# Nanobody mutations against a bacterial OsmC-like protein

Target, a bacterial OsmC-like protein: MGKFSNIGDEPAGLLGTDTGMSPTEYIMQALAGCYTATLTMMAAEKGIDLDGIELDLNFDIDLNGFLGLNSTVRKGAKSIRVDVHLTSKTASREELEALVSEMKNTSPIHDTLANPVEMITRLV

Starting nanobody, numbered sequentially along the chain: EVQLVESGGGVVQPGGSLRLSCVASRISIRYAFMAWYRQTPGNQRDWLATISNNLQIVYADSVKGRFTVSRDNAKNTVYLQMNSLRPEDTALYYCRDLLRYYWGQGTLVTVSS

Structure prediction before any mutation:
């Protein structure tokens, strides 16, 4: 399961027994954290009671590009899919859908991943 | 510390089958890109197959149709099913975590009559 559930009050076991996450896992965790924080803030601003947020994230990478087997296929992810599960006793489905739609317009990590970013790398 | 431990190697006759396992400890393979390699003495390790976190699989031509890779994330395990084994498949077989650069210690497969 590729889900990053329960991003409530506790960082999910980052300092526990795991010695390191895969690089793609760090990217998904960053996106999930930003989405969760953004949803929480926006729900509070709108007076929407959220009882839970669960996110299922998937990096869709084509191995033909990733492994260099086909130069016309990009090495990085073709897409990132996020399934958002919101729990609320009071909000309508329509309100929750609007919240998710506006979250994508508000999240800086979403914008960072969805648009080209200049990468500057040098040996120092 | 992180370990990848291969098992299931052994001696088998030509045409036989073996199933190898690679169990990871101290890391989750849930998002890992896992691969199998093999090595004969005096040679570099040859890539055999890769399985992505989303179950896309790519095989080297030398094993396509005979070998099948799979994963069971709940058991933190990757498998290599080897069918129609030939003497040239005799090698030390390794699993690898491609993005974190971990290697297992290997399991020996010997195909001989």
């Amino acid at each position: 399961m590729g889900k990053f559930s329960n991003i409530g009050d506790e960082p999910a076991g980052l300092l526990g027994t795991d010695t390191g996450m895969s690089p793609t896992e760090y990217i998904m965790q960053a996106l999930a954290g930003c989405y969760t924080a953004t949803l929480t803030m926006m729900a509070a601003e709108k007076g929407i009671d959220l009882d839970g947020i669960e996110l299922d994230l998937n990096f869709d990478i084509d191995l033909n590009g990733f492994l260099g087997l086909n130069s016309t296929v990009r090495k990085g992810a073709k897409s990132i899919r996020v399934d958002v599960h919101l729990t609320s006793k009071t909000a309508s489905r329509e309100e929750l859908e609007a919240l998710v739609s506006e979250m994508k317009n508000t999240s800086p990590i979403h914008d960072t991943l969805a648009n080209p970013v200049e990468m500057i790398t040098r040996l120092v | 510390e992180v370990q990848l431990v291969e098992s299931g190697g052994g001696v088998v006759q030509p045409g036989g089958s073996l199933r190898l396992s690679c169990v990871a400890s101290r890391i989750s393979i849930r998002y890992a890109f896992m691969a199998w390699y093999r090595q004969t003495p005096g040679n570099q390790r040859d890539w055999l197959a890769t399985i992505s976190n989303n179950l896309q699989i790519v095989y080297a031509d030398s094993v396509k149709g005979r070998f099948t890779v799979s994963r069971d994330n709940a058991k933190n395990t990757v498998y290599l099913q080897m069918n129609s084994l030939r003497p040239e498949d005799t090698a030390l077989y390794y699993c690898r975590d491609l993005l974190r650069y971990y290697w297992g210690q290997g399991t020996l497969v010997t195909v001989s009559s």

All structures and outcomes described here were computational predictions, and no binding was measured.

## Trial 1: Tyr31His and Val58Leu

Tyr31His and Val58Leu together gave what was predicted to be a better binder than the starting design. In CDR1, His31 kept the tyrosine's contacts with target Glu25 and Met28, gave up Gly2, Phe4 and a hydrogen bond to the Lys3 backbone, and reached Ile7. In CDR2, Leu58 stayed against target Leu63 but exchanged Leu69 for Asn64.

Elsewhere, binder Asn53 gained a hydrogen bond to the target Phe59 backbone, binder Leu98 met target Phe66, and binder Arg100 formed a salt bridge with target Glu25. These indirect gains may have mattered, though neither mutation could be credited alone. The double mutant became the incumbent.

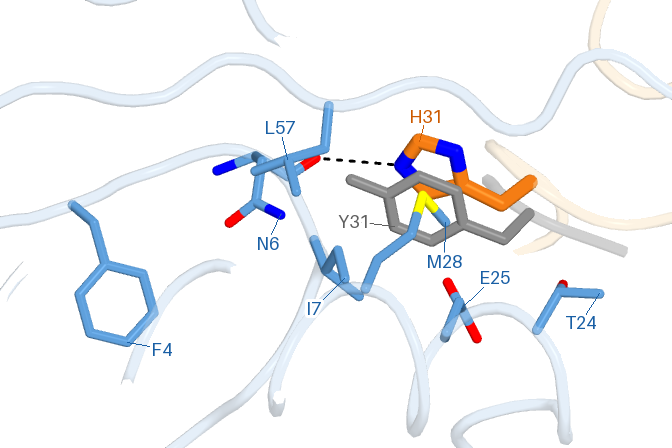
Tyr31His, with the old side chain in gray, the new one in orange, and target residues including Ile7, Glu25 and Met28 in blue. Dashes in these pictures mark polar contacts in a single prediction; a bond that most other predictions lack is treated as absent in the text.

## Trial 2: Arg100Lys

Swapping in Arg100Lys left a weaker predicted binder than the incumbent. Lysine preserved this CDR3 position's hydrogen bond to the target Gly20 backbone and its contact with Ser22, and added Met21, but lost the Glu25 salt bridge. The pose shifted, separating binder Phe33 from target Leu63 and binder Thr50 from target Leu67, and breaking the bond from binder Asn54 to the target Phe59 backbone. In this background, conserving the charge was apparently not enough to conserve the fit, and the mutation was dropped.

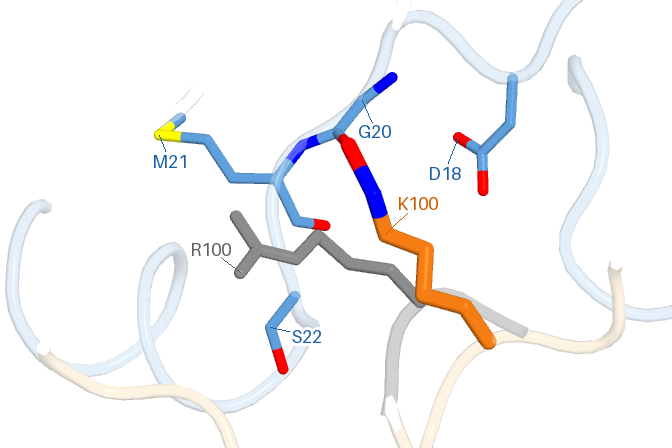
Arg100Lys near target Gly20, Met21 and Ser22, with the old binder laid onto the new pose.

## Trial 3: Gln56Asp and Leu58Val

With Gln56Asp and Leu58Val, the nanobody was expected to bind less readily than the incumbent. Gln56 in CDR2 had hydrogen-bonded to target Asp62 and the Leu63 backbone. The shorter aspartate lost both bonds and brought a negative charge close to target Asp60, a plausible source of repulsion. Val58 returned from target Asn64 to Leu69, binder Leu98 left target Phe66, and binder Arg100 settled against target Gly20. The mutations' effects could not be separated, and neither was kept.

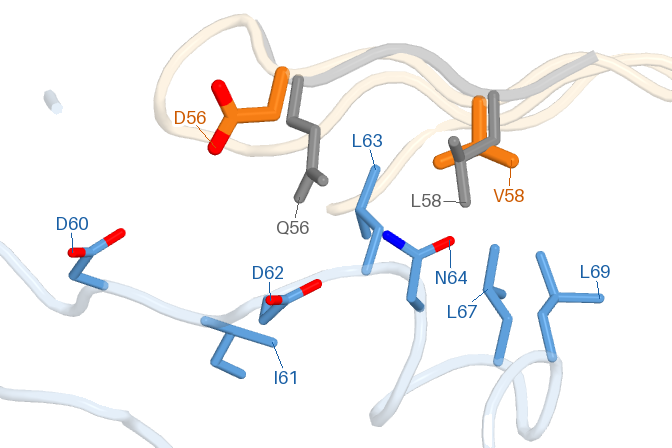
Gln56Asp and Leu58Val with target Asp60, Asp62, Leu63, Asn64 and Leu69.

## Trial 4: Ser52Thr

Ser52Thr came out far looser than the incumbent in the prediction. Ser52 in CDR2 had rested against target Leu63, whereas the variant could not be placed reliably on the target. Threonine keeps the hydroxyl but adds a methyl group near the backbone, so crowding was a possible cause. Serine stayed.

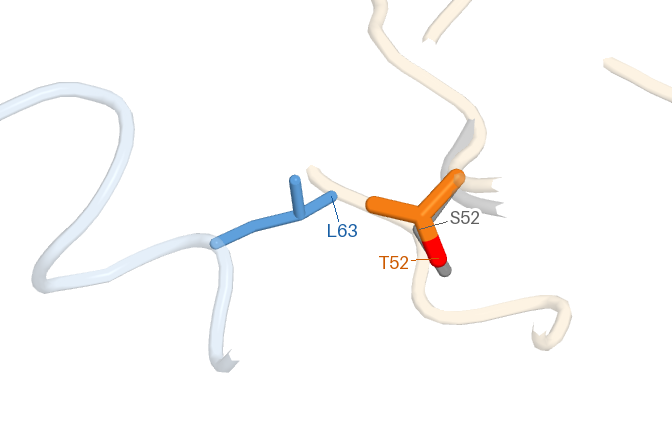
Ser52Thr beside target Leu63, with the variant laid onto the earlier design's pose.

## Trial 5: Asn54Gln and Leu99Phe

The modelled grip of the variant carrying Asn54Gln and Leu99Phe loosened sharply relative to the incumbent. Binder Asn54 had hydrogen-bonded to target Asn58 and the Phe59 backbone, while binder Leu99 had lain against target Pro23 and Phe66. Both replacements were larger, but no dependable arrangement of the complex emerged to show whether the longer amide, the aromatic ring or both caused the loss. Both were discarded.

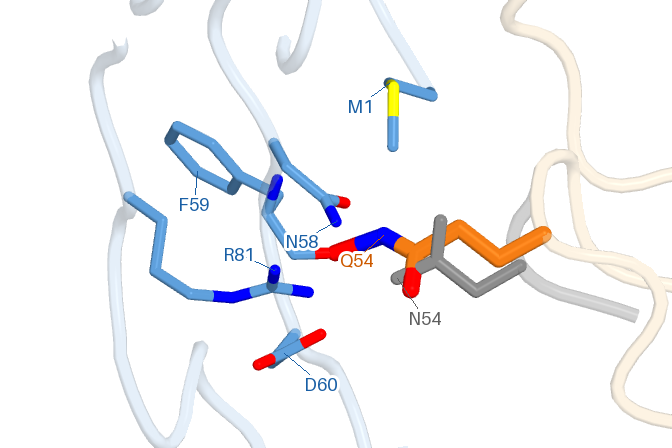
Asn54Gln near target Asn58, Phe59 and Asp60.

## Trial 6: Leu99Gln

Once Leu99Gln was introduced, the nanobody became a tighter predicted binder than the incumbent. Gln99 in CDR3 retained the contacts with target Pro23 and Phe66, extended to Ser22 and Thr24, and hydrogen-bonded to both the side chain and backbone of Thr24. Its amide seemed to satisfy polar groups that leucine could not. That apparently outweighed the loss of binder Phe33's contact with target Leu63 and binder Asn54's bond to the target Phe59 backbone. This variant became the incumbent.

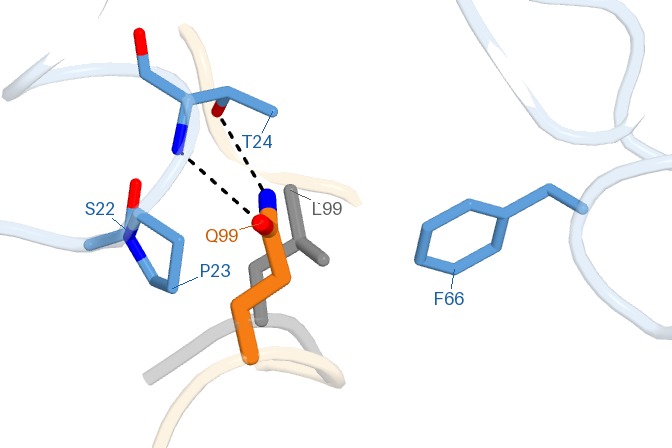
Leu99Gln among target Ser22, Pro23, Thr24 and Phe66, with the old binder laid onto the new pose.

## Trial 7: His31Asn and Arg100Gly

His31Asn and Arg100Gly made for a far poorer predicted binder than the incumbent. Asn31 held on to target Met28 but not Glu25. Gly100 only grazed target Pro23, where arginine had supplied the Gly20 backbone bond, the Ser22 contact and the Glu25 salt bridge. The pose also moved. Stripping contacts from two loops at once probably explained the drop, and glycine's flexibility may have added to it. Neither mutation was retained.

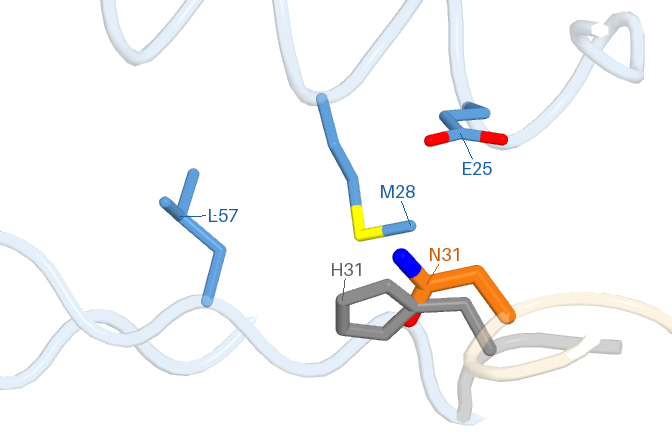
His31Asn with target Glu25, Met28 and Leu57.

## Trial 8: Gln56Met

Swapping in Gln56Met left a much weaker computed binder than the incumbent. Glutamine had lain along target Asp62 and Leu63, bonding to the side chain of the first and the backbone of the second. The variant had no trustworthy binding orientation. Methionine has a similar length but no amide, which suggested that hydrogen bonding mattered more here than filling space. Gln56 remained.

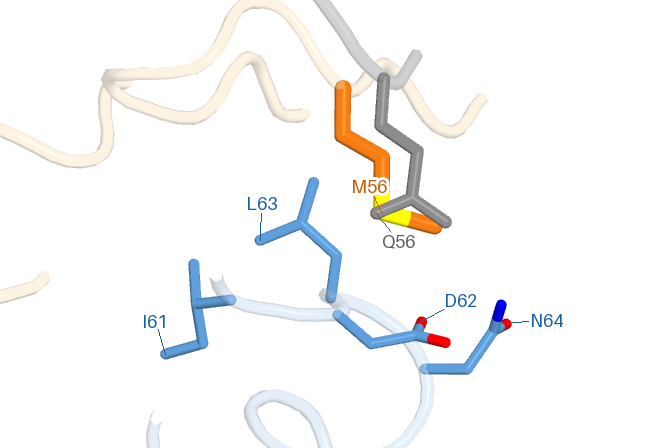
Gln56Met beside target Ile61, Asp62, Leu63 and Asn64.

## Trial 9: Ile27Asn

With Ile27Asn, the nanobody was predicted to bind about as readily as the incumbent. Both side chains touched target Gly20 from CDR1, and binder Arg100 picked up a contact with target Met21. Glycine has no side chain to bury, which may be why a polar neighbour served as well as a hydrophobic one. The incumbent kept Ile27.

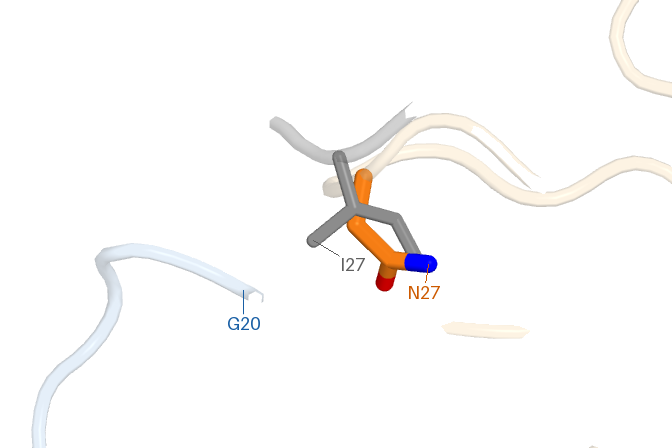
Ile27Asn next to target Gly20.

## Trial 10: Tyr102His

Tyr102His was essentially indistinguishable from the incumbent in predicted binding. Tyr102 in CDR3 had only brushed target Thr17, and histidine made no lasting contact. There was presumably little to lose at this edge of the interface, and the mutation was not carried forward.

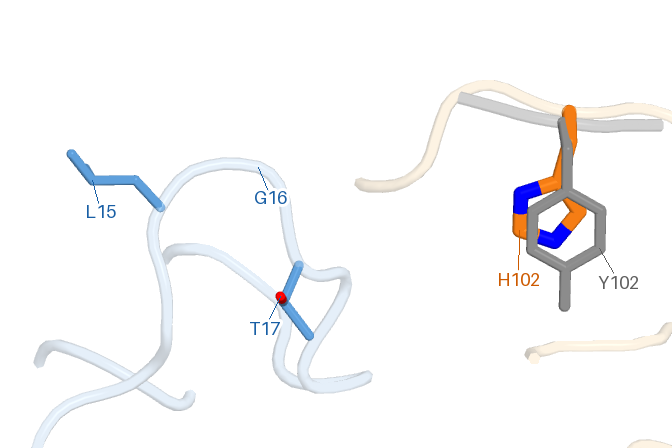
Tyr102His near target Leu15, Gly16 and Thr17.

## Trial 11: Leu58Ile and Tyr101Phe

The computed grip of the variant with Leu58Ile and Tyr101Phe loosened compared with the incumbent. Ile58 maintained contact with target Leu63 and Asn64 and added Leu69, while Phe101, lacking the tyrosine hydroxyl, lost its hold on target Gly16. Either the altered branching in CDR2 or the lost CDR3 contact could have been responsible. The incumbent was unchanged.

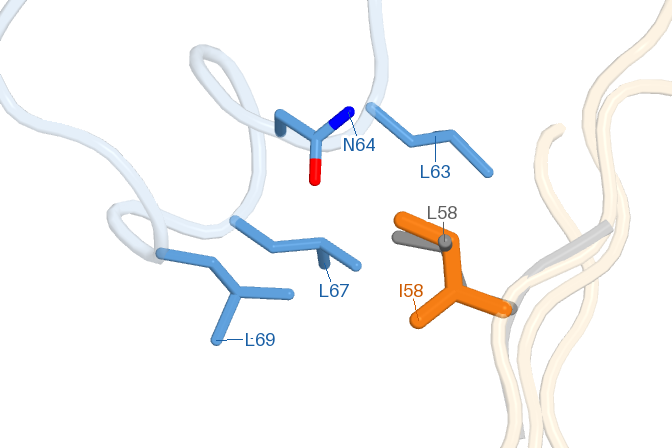
Leu58Ile with target Leu63, Asn64, Leu67 and Leu69.

## Trial 12: Asn54Gln and Tyr101Phe

Once Asn54Gln and Tyr101Phe were introduced, predicted binding became much weaker than the incumbent's. Binder Asn54 had been hydrogen-bonding to target Asn58 and Asp60, but Gln54 merely skimmed Asp60. Phe101 again lost target Gly16. Binder Asn53 also lost its bond to the target Phe59 backbone and binder Gln99 no longer nestled against target Thr24, although binder Phe33 regained target Leu63.

The drop exceeded that of trial 11, which shared Tyr101Phe. This suggested, without isolating the effect, that an extra methylene at position 54 displaced the amide from its partners. Neither mutation was kept.

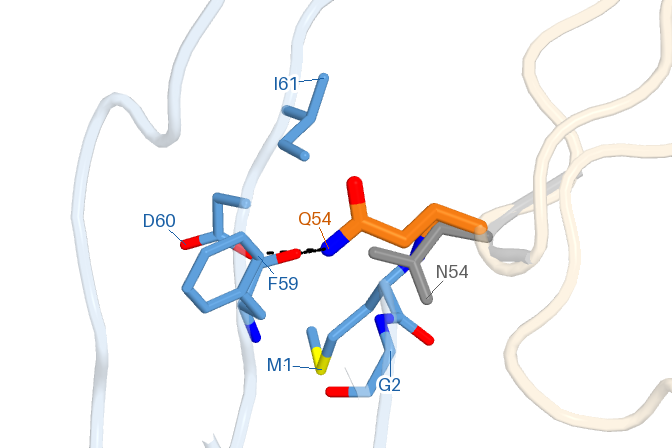
Asn54Gln near target Phe59, Asp60 and Ile61, with the old binder laid onto the new pose.

## Trial 13: Gln56Tyr

Gln56Tyr yielded a far poorer predicted binder than the incumbent. No credible placement was found, so the tyrosine's contacts were unknown. Its bulky ring and single hydroxyl probably could not reproduce glutamine's bonds to target Asp62 and the Leu63 backbone, consistent with the aspartate and methionine variants. Gln56 was again retained.

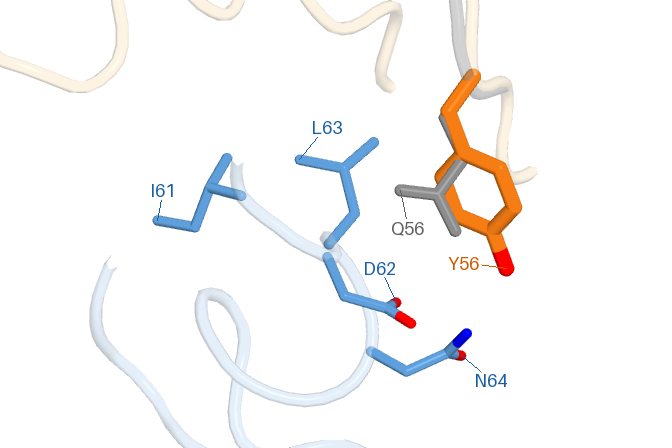
Gln56Tyr by target Asp62 and Leu63, with the variant laid onto the earlier design's pose.

## Trial 14: Thr50Ala and Arg100Lys

Swapping in Thr50Ala and Arg100Lys left a stronger predicted binder than the incumbent. Thr50 in CDR2 had pressed against target Leu63 and Leu67, which alanine scarcely reached. Lys100 kept the target Gly20 backbone bond and Ser22 contact but lacked the Glu25 salt bridge. Meanwhile, binder Phe33 gained target Thr24 and binder Leu98 gained target Leu67.

A smaller residue at position 50 may have let its neighbours settle closer to the target. Arg100Lys alone had been unfavorable in trial 2, but that preceded Leu99Gln, so the gain could not be assigned to alanine alone. Both mutations entered the new incumbent.

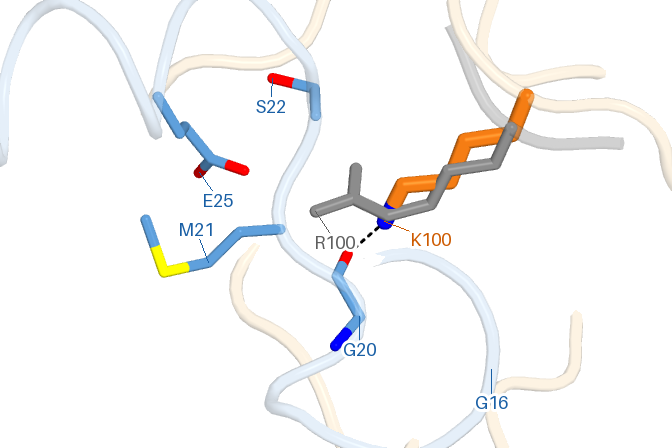
Arg100Lys with target Gly20, Met21, Ser22 and Glu25.

## Trial 15: Asn53Arg

With Asn53Arg, the nanobody was expected to bind far less readily than the incumbent. Asn53 in CDR2 had hydrogen-bonded to the backbone of Phe59 in a target strand, while the variant's position on the target was too uncertain to interpret. A long, charged side chain plausibly did not fit where a short amide had approached the main chain. The mutation was dropped.

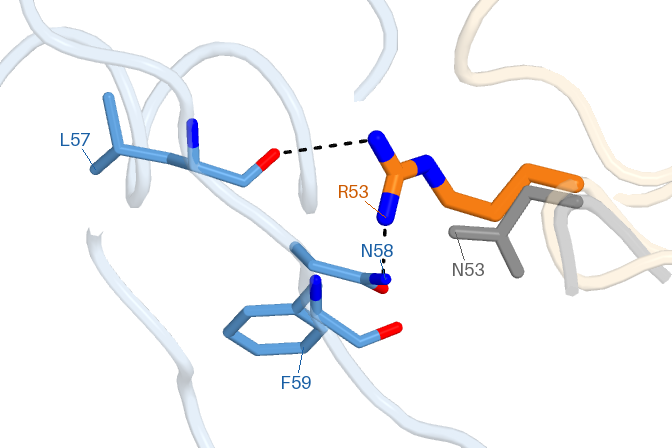
Asn53Arg near target Leu57, Asn58 and Phe59.

## Trial 16: Ile27Gly and Ala50Thr

The combination of Ile27Gly and Ala50Thr was modelled as looser than the incumbent. Gly27 lost target Gly20, and the restored Thr50 met target Leu63. The pose shifted, parting binder Leu58 from target Asn64 and binder Leu98 from target Leu67. As in trial 2, Thr50 alongside Lys100 coincided with a displaced binder. That fitted a benefit from alanine, although the glycine could also have contributed. The incumbent stood.

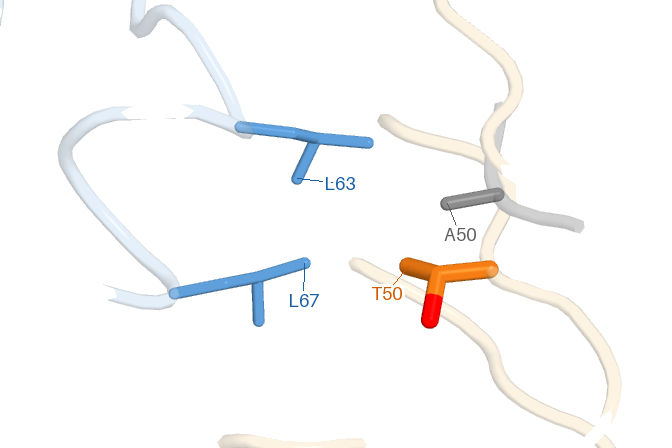
Ala50Thr beside target Leu63 and Leu67.

## Trial 17: Ser28Arg and Lys100Tyr

With Ser28Arg and Lys100Tyr, the predicted grip loosened relative to the incumbent. Arg28 in CDR1, like serine, made only glancing contact with target Glu25 and formed no salt bridge. Tyr100 traded the target Gly20 backbone bond for bonds to the Met21 and Ser22 backbones, and lay across Met21, Ser22 and Pro23. These broader contacts did not explain the decline. Neither mutation was adopted.

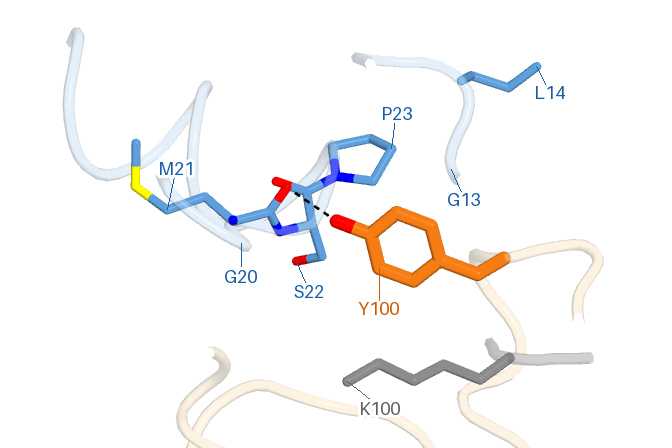
Lys100Tyr with target Gly20, Met21, Ser22 and Pro23.

## Trial 18: Asn53Leu

Once Asn53Leu was introduced, the nanobody became a much weaker predicted binder than the incumbent. Leucine could not make asparagine's hydrogen bond to the target Phe59 backbone and lay only loosely near Met28, Asn58 and Phe59. Binder Asn54 took up a bond to that backbone and binder Phe33 regained target Leu63, without compensating. Since leucine is close to asparagine in size, the missing amide was the likely cause. Asn53 stayed.

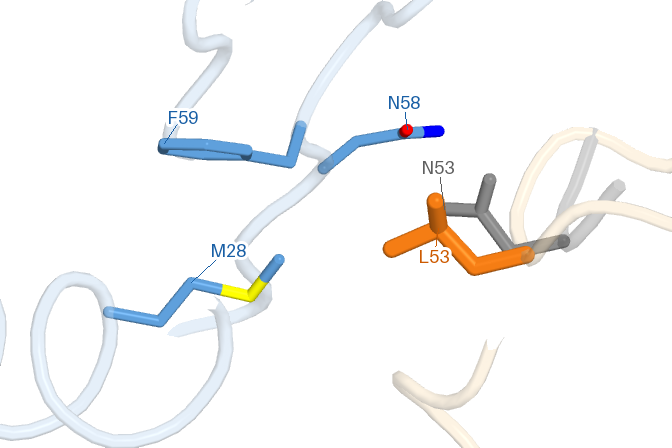
Asn53Leu near target Met28, Asn58 and Phe59.

## The design with Tyr31His, Thr50Ala, Val58Leu, Leu99Gln and Arg100Lys

The incumbent from trial 14 was the best design overall. It was predicted to bind far better than the starting nanobody, with moderate confidence in the modelled interface.

Final sequence: EVQLVESGGGVVQPGGSLRLSCVASRISIRHAFMAWYRQTPGNQRDWLAAISNNLQILYADSVKGRFTVSRDNAKNTVYLQMNSLRPEDTALYYCRDLQKYYWGQGTLVTVSS

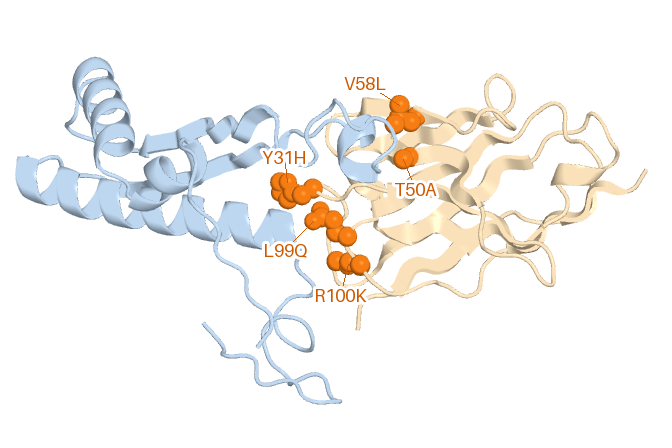
The whole final complex, with the target in pale blue, the binder in pale orange and the side chains that differ from the start as orange spheres.

## What the predictions favored

In CDR2, the predictions favored amides of particular lengths: Asn53 for the target Phe59 backbone, Asn54 for target Asn58 and Asp60, and Gln56 for target Asp62 and the Leu63 backbone. The target's hydrophobic helical patch of Leu63, Phe66 and Leu67 was covered by binder Phe33, Trp47, Leu58 and Leu98, with small residues at binder positions 50 and 52.

In CDR3, Gln99 was the only gain traced to a single mutation, adding hydrogen bonds to target Thr24 while preserving nonpolar contacts. Binder His31 lay against target Glu25 and Met28, and either arginine or lysine at binder position 100 bonded to the target Gly20 backbone, with lysine's merit apparently depending on the other residues present. Support for His31, Ala50, Leu58 and Lys100 came only from paired mutations, while positions 27 and 102 each tolerated a polar replacement.

The predictions argued against enlarging binder Ser52 or replacing the amides at 53 and 56. Less directly, they also disfavored lengthening Asn54, placing a negative charge near target Asp60, and putting glycine or tyrosine at binder position 100.